# An antibody Fv against a tick sulfur carrier protein

A tryptophan near the N terminus was the most distinctive residue of this site on the molybdopterin synthase sulfur carrier subunit from Ixodidae. All structures and effects on binding described here were computed, not measured.

Target: MPGWLSVRLLLFANARELAGTSEASLIVPAVLRDVDELKQIIFAAHPKLATLEHSAVIAVNESYIEPGVEVTLRQGDEVAFIPAISGG

Starting Fv: VH: EVQLVESGGNLVQPGGSLRLSCEVSGFTISKYDMSWVRQAPGQGLEWLSIIDRNGRTGYAESVKDRFTISRPDSKNTLYLQMNSLRAEDTGTYFCARPPQPYTDDKDVWGQGTTVTVSS VL: DIQMTQSPSSLSASVGDRVTITCQASQDIYKLLNWYQQKPGKAPKLLIYGASKLQTGVSSKFSGSGSGTHFTLTISSLQPEDIATYYCQQLSEGSSSFGGGTKVEIK

The two are predicted to dock like this:
């Protein structure tokens, strides 16, 4: 279905610190080409998170998203932005 | 420069058909959602249809099964095929690139093309 | 289909007045609501997306608020260039619709 969705963006560790919140609403398309497109939407909404682009992983409803796979979302999904805590 | 130019509006009898075109310059149409919106004389805006960047389509109930949105890959042009036209379809038809959230890309609208359905 | 009830249908206010326009959705649309301005003889122009987010290049005199079913557009200080009809638009998955519009005039 075409159109926009509203999802819950959950921000952990230094992502929370950079964004200034632990949770935010995020407007997304229902279908995304891959997880990198979802990251770019997150960075457009929260620019300071872009410094974590290469170290962060995304989980949707507690499931990690594989690179290169089409991402399908639903209204109210929980999108977790999870930076690497050590190393990096 | 980003620009949308509609054409194909005309006088047509009830029950007739018409195809509107929207020629796009300044961006690749297949990378964006595209939409049709109409406005009857002196009335408000009415959303009609959308095609998303993945080719999925949506329609207002008032035009579902009579109107078809399309964008052939090779033409950078959006179309609206209108069949079984009625007097209530009279109005100005805009094509639009809807807003994308969180981006500097603005919504873009054409100037509109006028469709009159009367005997 | 989601019905959008916009009020008032028209208003007249003085230069410098704070103007408030509302939209009510027939069901929960979260924050999936945009506000547009349309001047006579022109195509519409986006002001606010996602209920409250100001579009790039739009004056900060415009602000939006709300979520769920009740939404508000505010013009902080009305000026002659703000004479227009304003529309809300819901963008829930699978469909869209506009409110009936609010025509804003200067006394």
């Amino acid at each position: 279905m075409p159109g926009w969705l509203s999802v819950r963006l959950l921000l952990f560790a230094n992502a929370r610190e950079l964004a200034g919140t632990s949770e935010a609403s995020l407007i997304v398309p229902a279908v995304l080409r891959d997880v990198d497109e979802l990251k770019q939407i997150i960075f457009a909404a929260h620019p300071k998170l872009a410094t974590l682009e290469h170290s962060a992983v995304i989980a949707v409803n507690e499931s990690y998203i594989e690179p290169g796979v089409e991402v399908t979302l639903r209204q109210g999904d929980e999108v977790a932005f999870i930076p690497a805590i050590s190393g990096g | 420069e980003v620009q949308l130019v509609e054409s194909g509006g005309n006088l047509v009898q009830p029950g007739g058909s018409l195809r509107l075109s929207c020629e796009v310059s300044g961006f690749t149409i297949s990378k964006y959602d595209m939409s049709w919106v109409r406005q009857a004389p002196g009335q408000g805006l009415e959303w009609l249809s959308i095609i998303d960047r993945n080719g999925r389509t949506g329609y207002a109930e008032s035009v579902k099964d009579r109107f078809t949105i399309s964008r052939p890959d090779s033409k950078n042009t959006l179309y609206l095929q209108m069949n079984s036209l009625r007097a209530e379809d009279t109005g100005t038809y805009f094509c639009a690139r809807p807003p994308q959230p969180y981006t500097d890309d603005k919504d873009v609208w054409g100037q509109g093309t006028t469709v009159t359905v009367s005997s | 289909d989601i019905q959008m009830t916009q009020s008032p249908s028209s208003l007249s206010a003085s230069v410098g007045d704070r103007v408030t326009i509302t939209c009510q959705a027939s069901q929960d649309i979260y924050k999936l609501l945009n506000w547009y301005q349309q001047k006579p003889g022109k195509a519409p122009k986006l002001l606010i997306y996602g209920a409250s987010k100001l579009q790039t290049g739009v004056s900060s005199k415009f602000s939006g608020s709300g979520s769920g079913t009740h939404f508000t557009l505010t013009i902080s200080s009305l000026q002659p260039e703000d004479i227009a009809t304003y529309y809300c638009q819901q963008l829930s998955e699978g469909s869209s619709s506009f409110g009936g519009g609010t025509k804003v005039e200067i006394k």

Numbering is sequential along each chain. Binder residues carry VH or VL, and unprefixed residues belong to the target. The tryptophan, W4, lay in a strand just beyond the M1–G3 loop. Each mutant was built on the baseline, the best design up to that point.

## The VL loops around W4

Relative to the starting design, L to F at VL position 91 with S to G at VL position 92 was predicted to bind far better. Both edits, in CDR-L3, entered the baseline. VL L91 had rested against W4, whereas the larger aromatic ring also reached I27, plausibly covering more hydrophobic surface. VL G92 only grazed G3 and W4 in this structure.

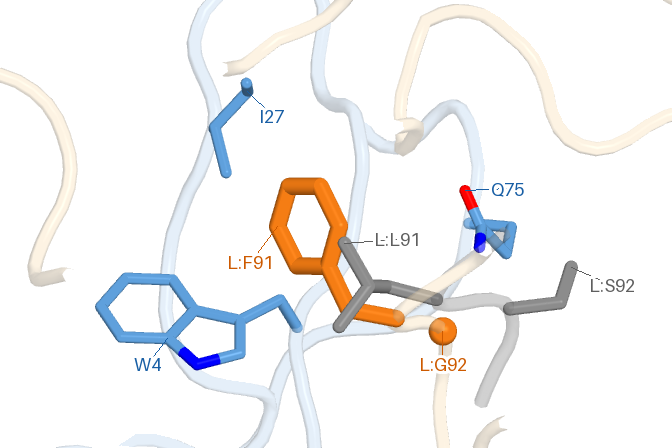
VL L to F at 91 and S to G at 92 near W4, I27 and Q75, with old side chains gray, new ones orange and target residues blue. Throughout, dashed lines are the polar contacts of just the one model drawn; the discussion ignores those that don't recur across predictions.

T to Q at VH position 57 with L to I at VL position 32 weakened the modelled interaction. The branched isoleucine in CDR-L1 kept W4 and L5 but lost I27, and the hydrogen bond from VH D33 to W4 disappeared. VH position 57 remained marginal to P2.

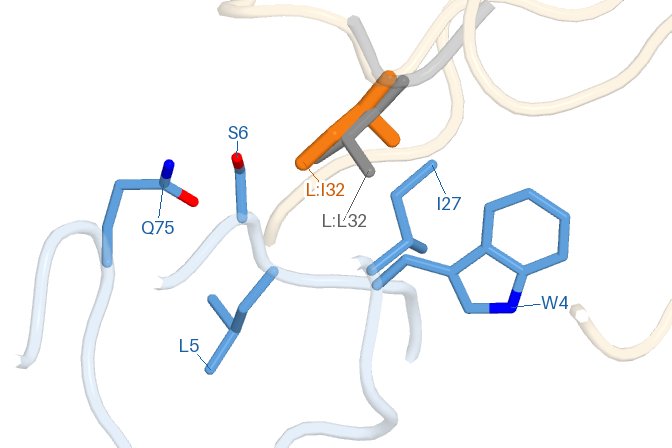
VL L to I at 32 near W4, L5 and I27.

K to I at VL position 31 and L to S at VL position 32, when placed in the baseline, shifted predicted binding favorably, and both were kept. VL K31 had only brushed S25 and I27; isoleucine packed against both and S6, hydrogen-bonding to S6 through its backbone. VL S32 traded hydrophobic contacts for hydrogen bonds with S6 and Q75, while VL Y30 extended to V7, R8 and S25. A small polar residue may have let the loop settle along the strand, though neither edit was tested alone.

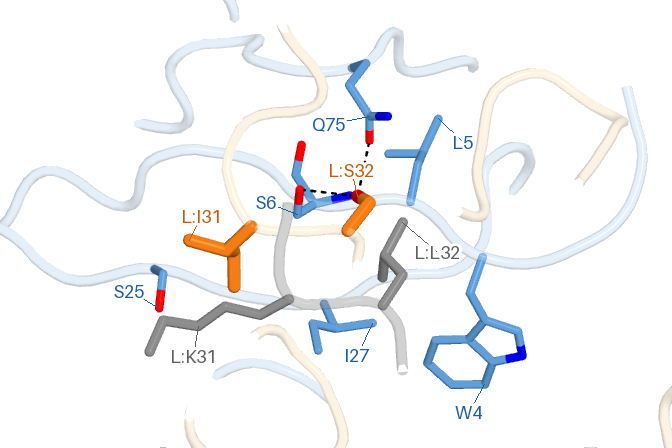
VL K to I at 31 and L to S at 32 near S6, S25, I27 and Q75.

For F to V at VL position 91 with G to S at VL position 92, the model expected binding to fall steeply. Valine gave up the packing on W4, L5 and I27 and a backbone hydrogen bond to Q75. Serine lost the main-chain bond that VL G92 now made with W4. Ring bulk beside a flexible glycine seemed to suit this spot.

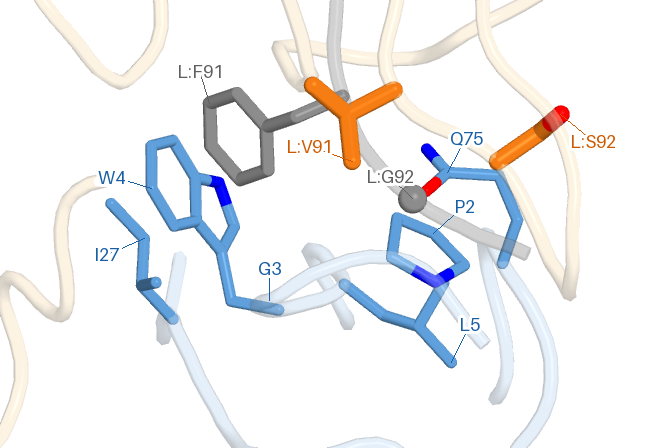
VL F to V at 91 and G to S at 92 near W4, L5, I27 and Q75.

## The helical patch and the CDR-L3 edge

Following G to A at VH position 58 and Y to L at VH position 102, the Fv was predicted to bind less tightly. VH Y102, in CDR-H3, had spanned L26, I27 and the helical residues I41, A44 and A45, with a hydrogen bond to the I27 backbone. Leucine reached only W4 and I41, a loss that new packing between VH A58 and P2 apparently did not repay.

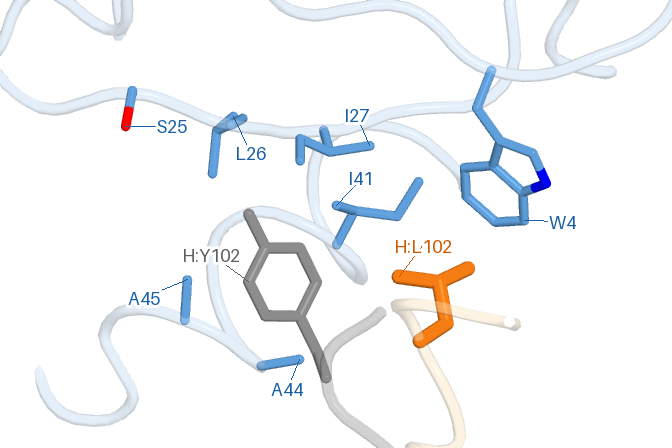
VH Y to L at 102 near W4, I27, I41 and A45.

The computed verdict on D to Y at VH position 33 with E to H at VL position 93 was greatly reduced binding. VH Y33 packed against G3 and W4 in place of the hydrogen bond to W4. VL H93 lost the glutamate's salt bridge with R74 and its hydrogen bond to the Q75 backbone. Either polar loss could have been responsible.

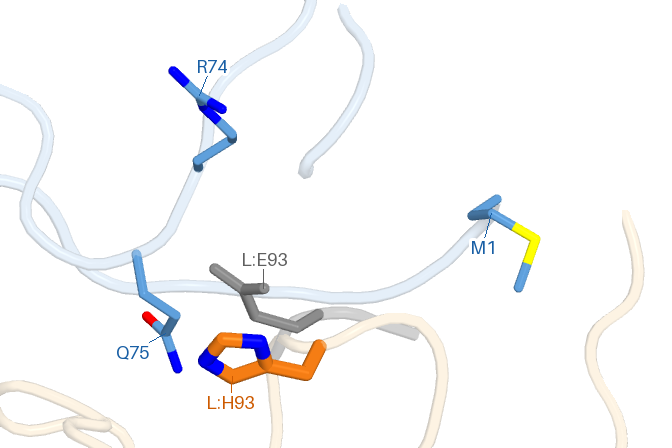
VL E to H at 93 near R74 and Q75.

Against the baseline, Y to R at VH position 102 with G to R at VL position 94 was expected to bind worse. VH R102 formed a salt bridge with E37, but VH R53 lost its own, so the pairing merely changed hands. Much of the tyrosine's packing vanished, and VL R94 only skimmed G3.

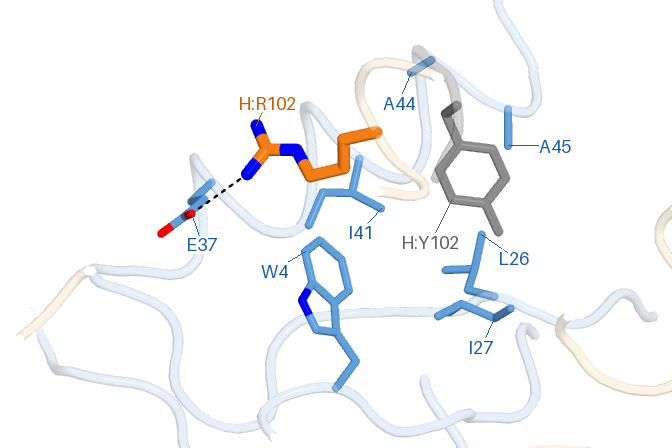
VH Y to R at 102 near I27, E37 and I41.

Y to F at VH position 102, again with G to R at VL position 94, weakened the predicted interaction. Phenylalanine held I41 and A45 but lost L26, I27 and A44, suggesting that the hydroxyl helped seat the ring. However, both mutants carrying VL R94 also lost the contacts of VH D52 with P2 and VH R53 with P29 and E37, so that edit may have contributed.

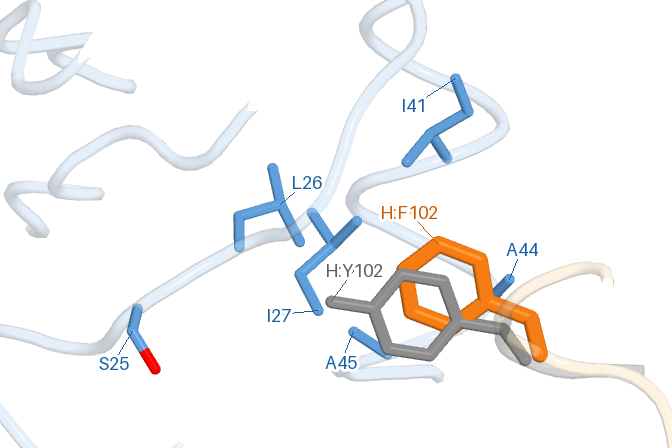
VH Y to F at 102 near L26, I27, I41 and A45.

## The first target strand and the loops facing VH

T to I at VH position 57 and Y to D at VL position 30 moved modelled binding sharply downward. VL Y30 had lain across S6, V7, R8 and S25. The short aspartate met P2, L5 and Q75 instead, as the whole pose shifted and VH I50 and VH D52 left P2. VH I57 made no lasting contact.

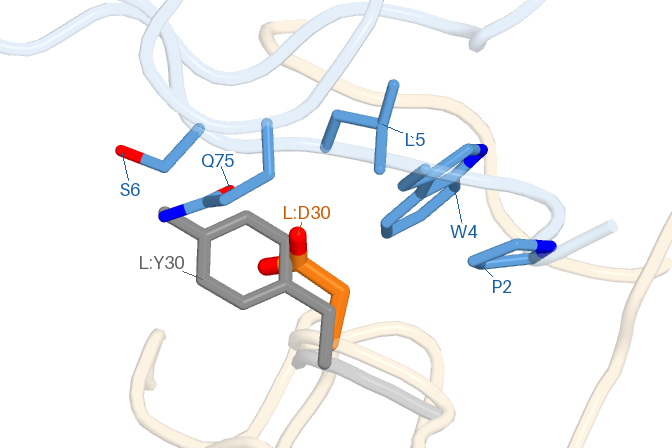
VL Y to D at 30 near P2, L5 and Q75, with the old binder laid onto the new pose.

For R to D at VH position 56 with P to A at VH position 101, the model expected a large fall in binding. The CDR-H2 aspartate kept P2 but lost V31 and the salt bridge with E70, whose charge it now shared. VH A101 retained W4 and I27, so the contacts pointed toward the charge reversal, although lost proline rigidity could also have mattered.

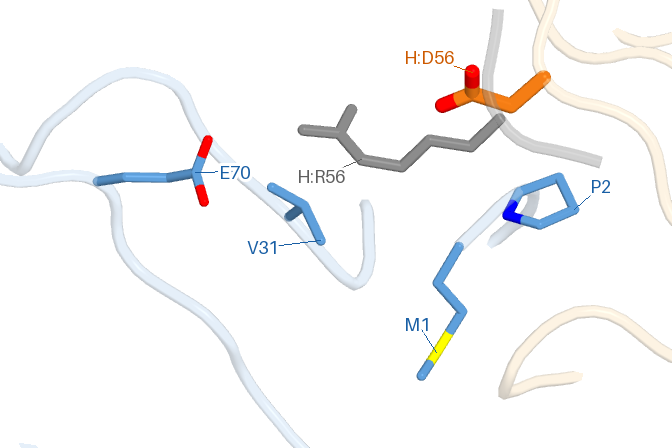
VH R to D at 56 near P2, V31 and E70.

After R to N at VH position 56 and Y to M at VH position 102, predicted binding was looser. Neutral asparagine also lost V31 and E70. Methionine, like leucine, touched only W4 and I41, suggesting that hydrophobicity alone could not replace the tyrosine's shape and hydrogen bond.

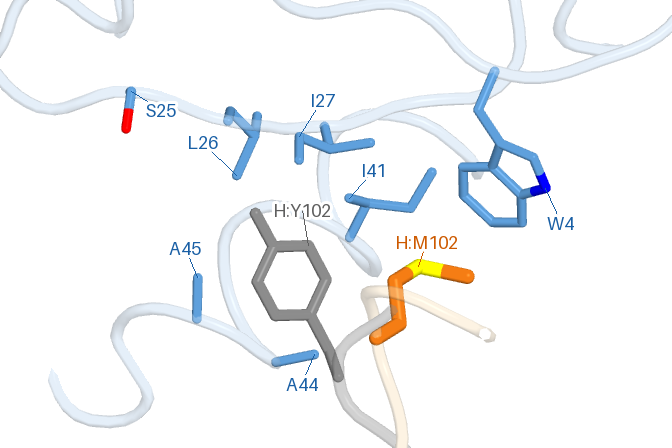
VH Y to M at 102 near W4, I27 and I41.

The modelled verdict on D to Y at VH position 52 with P to S at VH position 101 was much weaker binding. The bulky tyrosine sat against G3 rather than P2, while serine lost I27 and scarcely reached W4. The VH D33 hydrogen bond also broke, consistent with a poorer fit around the N terminus.

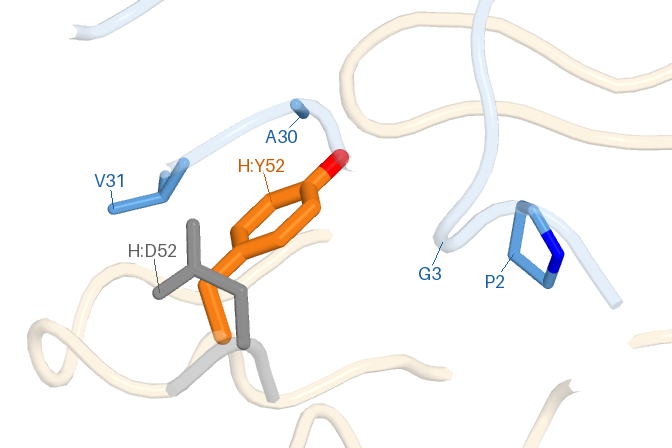
VH D to Y at 52 near P2 and G3, with the old binder laid onto the new pose.

Compared with the baseline, P to A at VH position 101 with E to D at VL position 93 was predicted to bind worse. This time alanine kept I27 but lost W4. Aspartate preserved the charge yet lost the bonds to R74 and Q75, probably because it was one methylene too short.

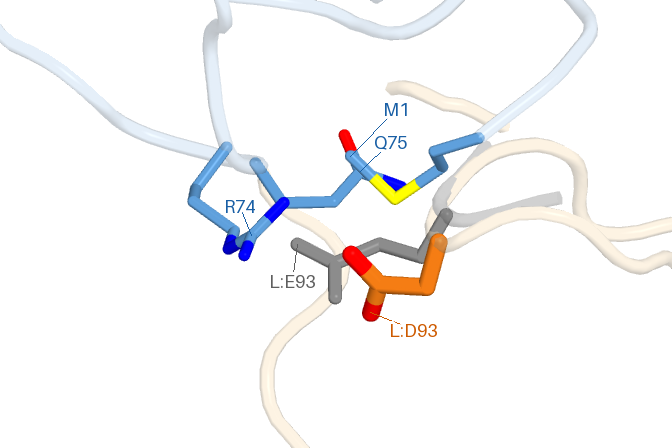
VL E to D at 93 near M1, R74 and Q75.

## CDR-L1 and the surroundings of P2 and W4

I to L at VL position 29 with Y to N at VL position 30 greatly weakened the computed interaction. Asparagine hydrogen-bonded to Q75 but abandoned the tyrosine's strand packing, and VL L29 made no persistent contact. VL S32 lost its backbone bond to S6 and VL E93 its salt bridge, suggesting that the disturbance spread.

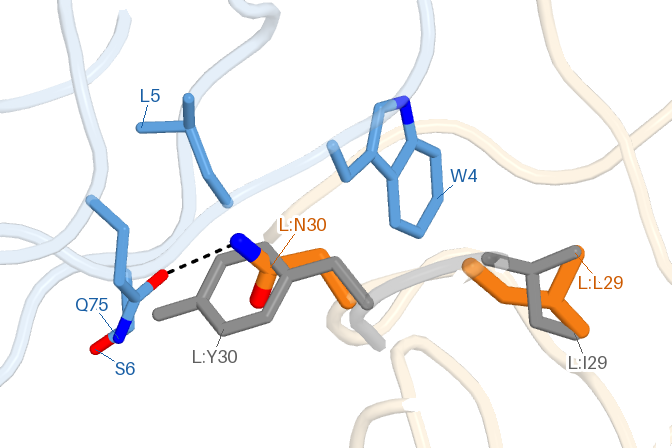
VL I to L at 29 and Y to N at 30 near S6 and Q75, with the old binder laid onto the new pose.

D to N at VH position 52 and F to L at VL position 91, once in the baseline, shifted predicted binding very unfavorably. The pose moved and VH N52 left P2. VL L91 kept W4 and bonded to the G3 backbone but lost L5, I27 and Q75. This fitted a preference for the ring, without isolating it.

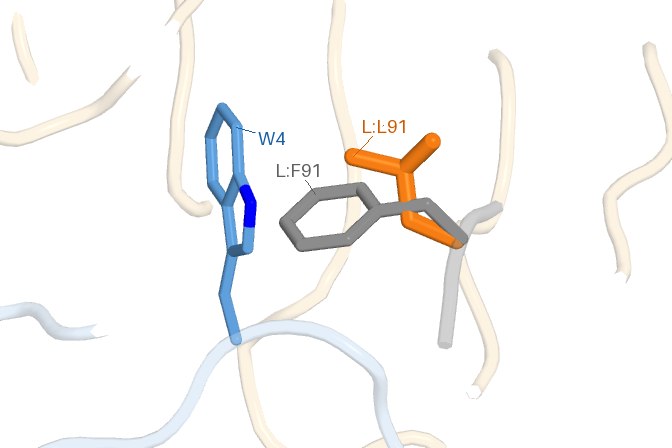
VL F to L at 91 beside W4, with the old binder laid onto the new pose.

For T to Y at VH position 57 with Y to T at VL position 30, expected binding dropped steeply. Threonine exchanged the strand packing for a hydrogen bond to the W4 backbone in another displaced pose, and VH Y57 found no stable partner. As with aspartate and asparagine, a small polar group seemed a poor substitute for the broad ring.

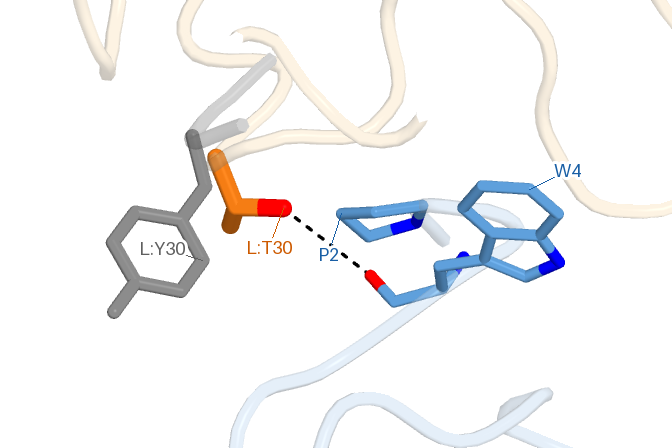
VL Y to T at 30 near P2 and W4, with the old binder laid onto the new pose.

Following I to L at VH position 50 and Q to K at VH position 100, the Fv was predicted to bind more tightly, and both edits were retained. VH L50 packed on P2 as isoleucine had. VH K100 lay against W4, which glutamine had only grazed. Lysine's long aliphatic stem can suit an indole ring, though its contribution was not tested separately.

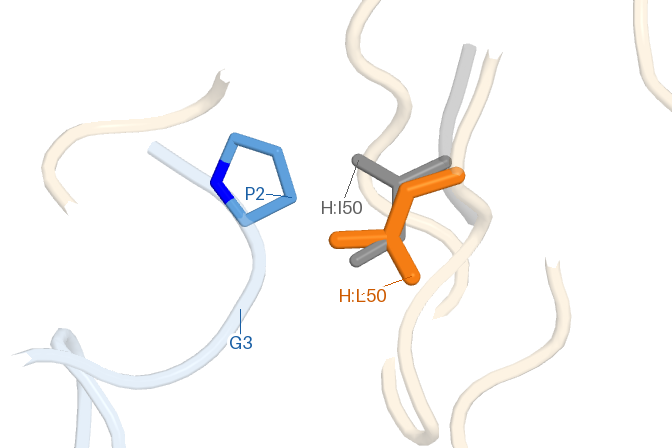
VH I to L at 50 near P2 and G3.

## What the site asked of a binder

That last mutant was the best overall, with a confidently modelled interface and far better predicted binding than the start. It carried VH L50 and K100 with VL I31, S32, F91 and G92.

Final Fv: VH: EVQLVESGGNLVQPGGSLRLSCEVSGFTISKYDMSWVRQAPGQGLEWLSLIDRNGRTGYAESVKDRFTISRPDSKNTLYLQMNSLRAEDTGTYFCARPPKPYTDDKDVWGQGTTVTVSS VL: DIQMTQSPSSLSASVGDRVTITCQASQDIYISLNWYQQKPGKAPKLLIYGASKLQTGVSSKFSGSGSGTHFTLTISSLQPEDIATYYCQQFGEGSSSFGGGTKVEIK

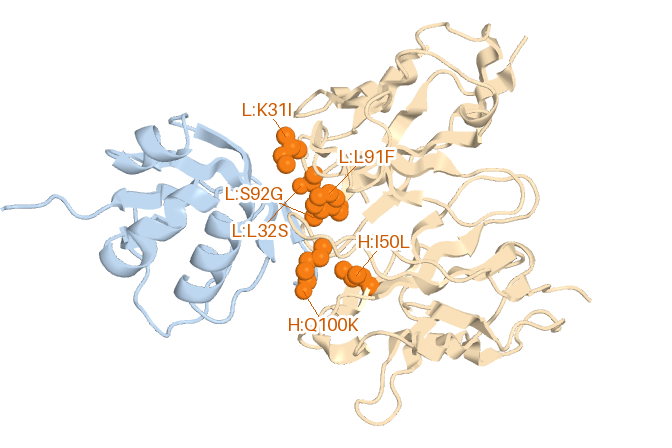
The final complex, with the target pale blue, the binder pale orange and side chains that differ from the start as orange spheres.

Because edits came in pairs, each positional preference remained an inference. The predictions favored enclosing W4 and I27 with an aromatic VL F91, VH P101 and the stem of VH K100, with VH D33 and the VL G92 backbone hydrogen-bonding to W4. Along the strands, they favored a broad VL Y30, hydrophobic VL I31 and small polar VL S32. VH Y102 suited the patch between I27 and the helix, and VH L50 and D52 flanked P2. Long charged side chains suited the rim: VH R53 for E37, VH R56 for E70 and VL E93 for R74.

The predictions argued against replacing either tyrosine, shrinking VL F91, removing or shortening the rim charges, and adding bulk at VH positions 33 and 52 or VL position 94.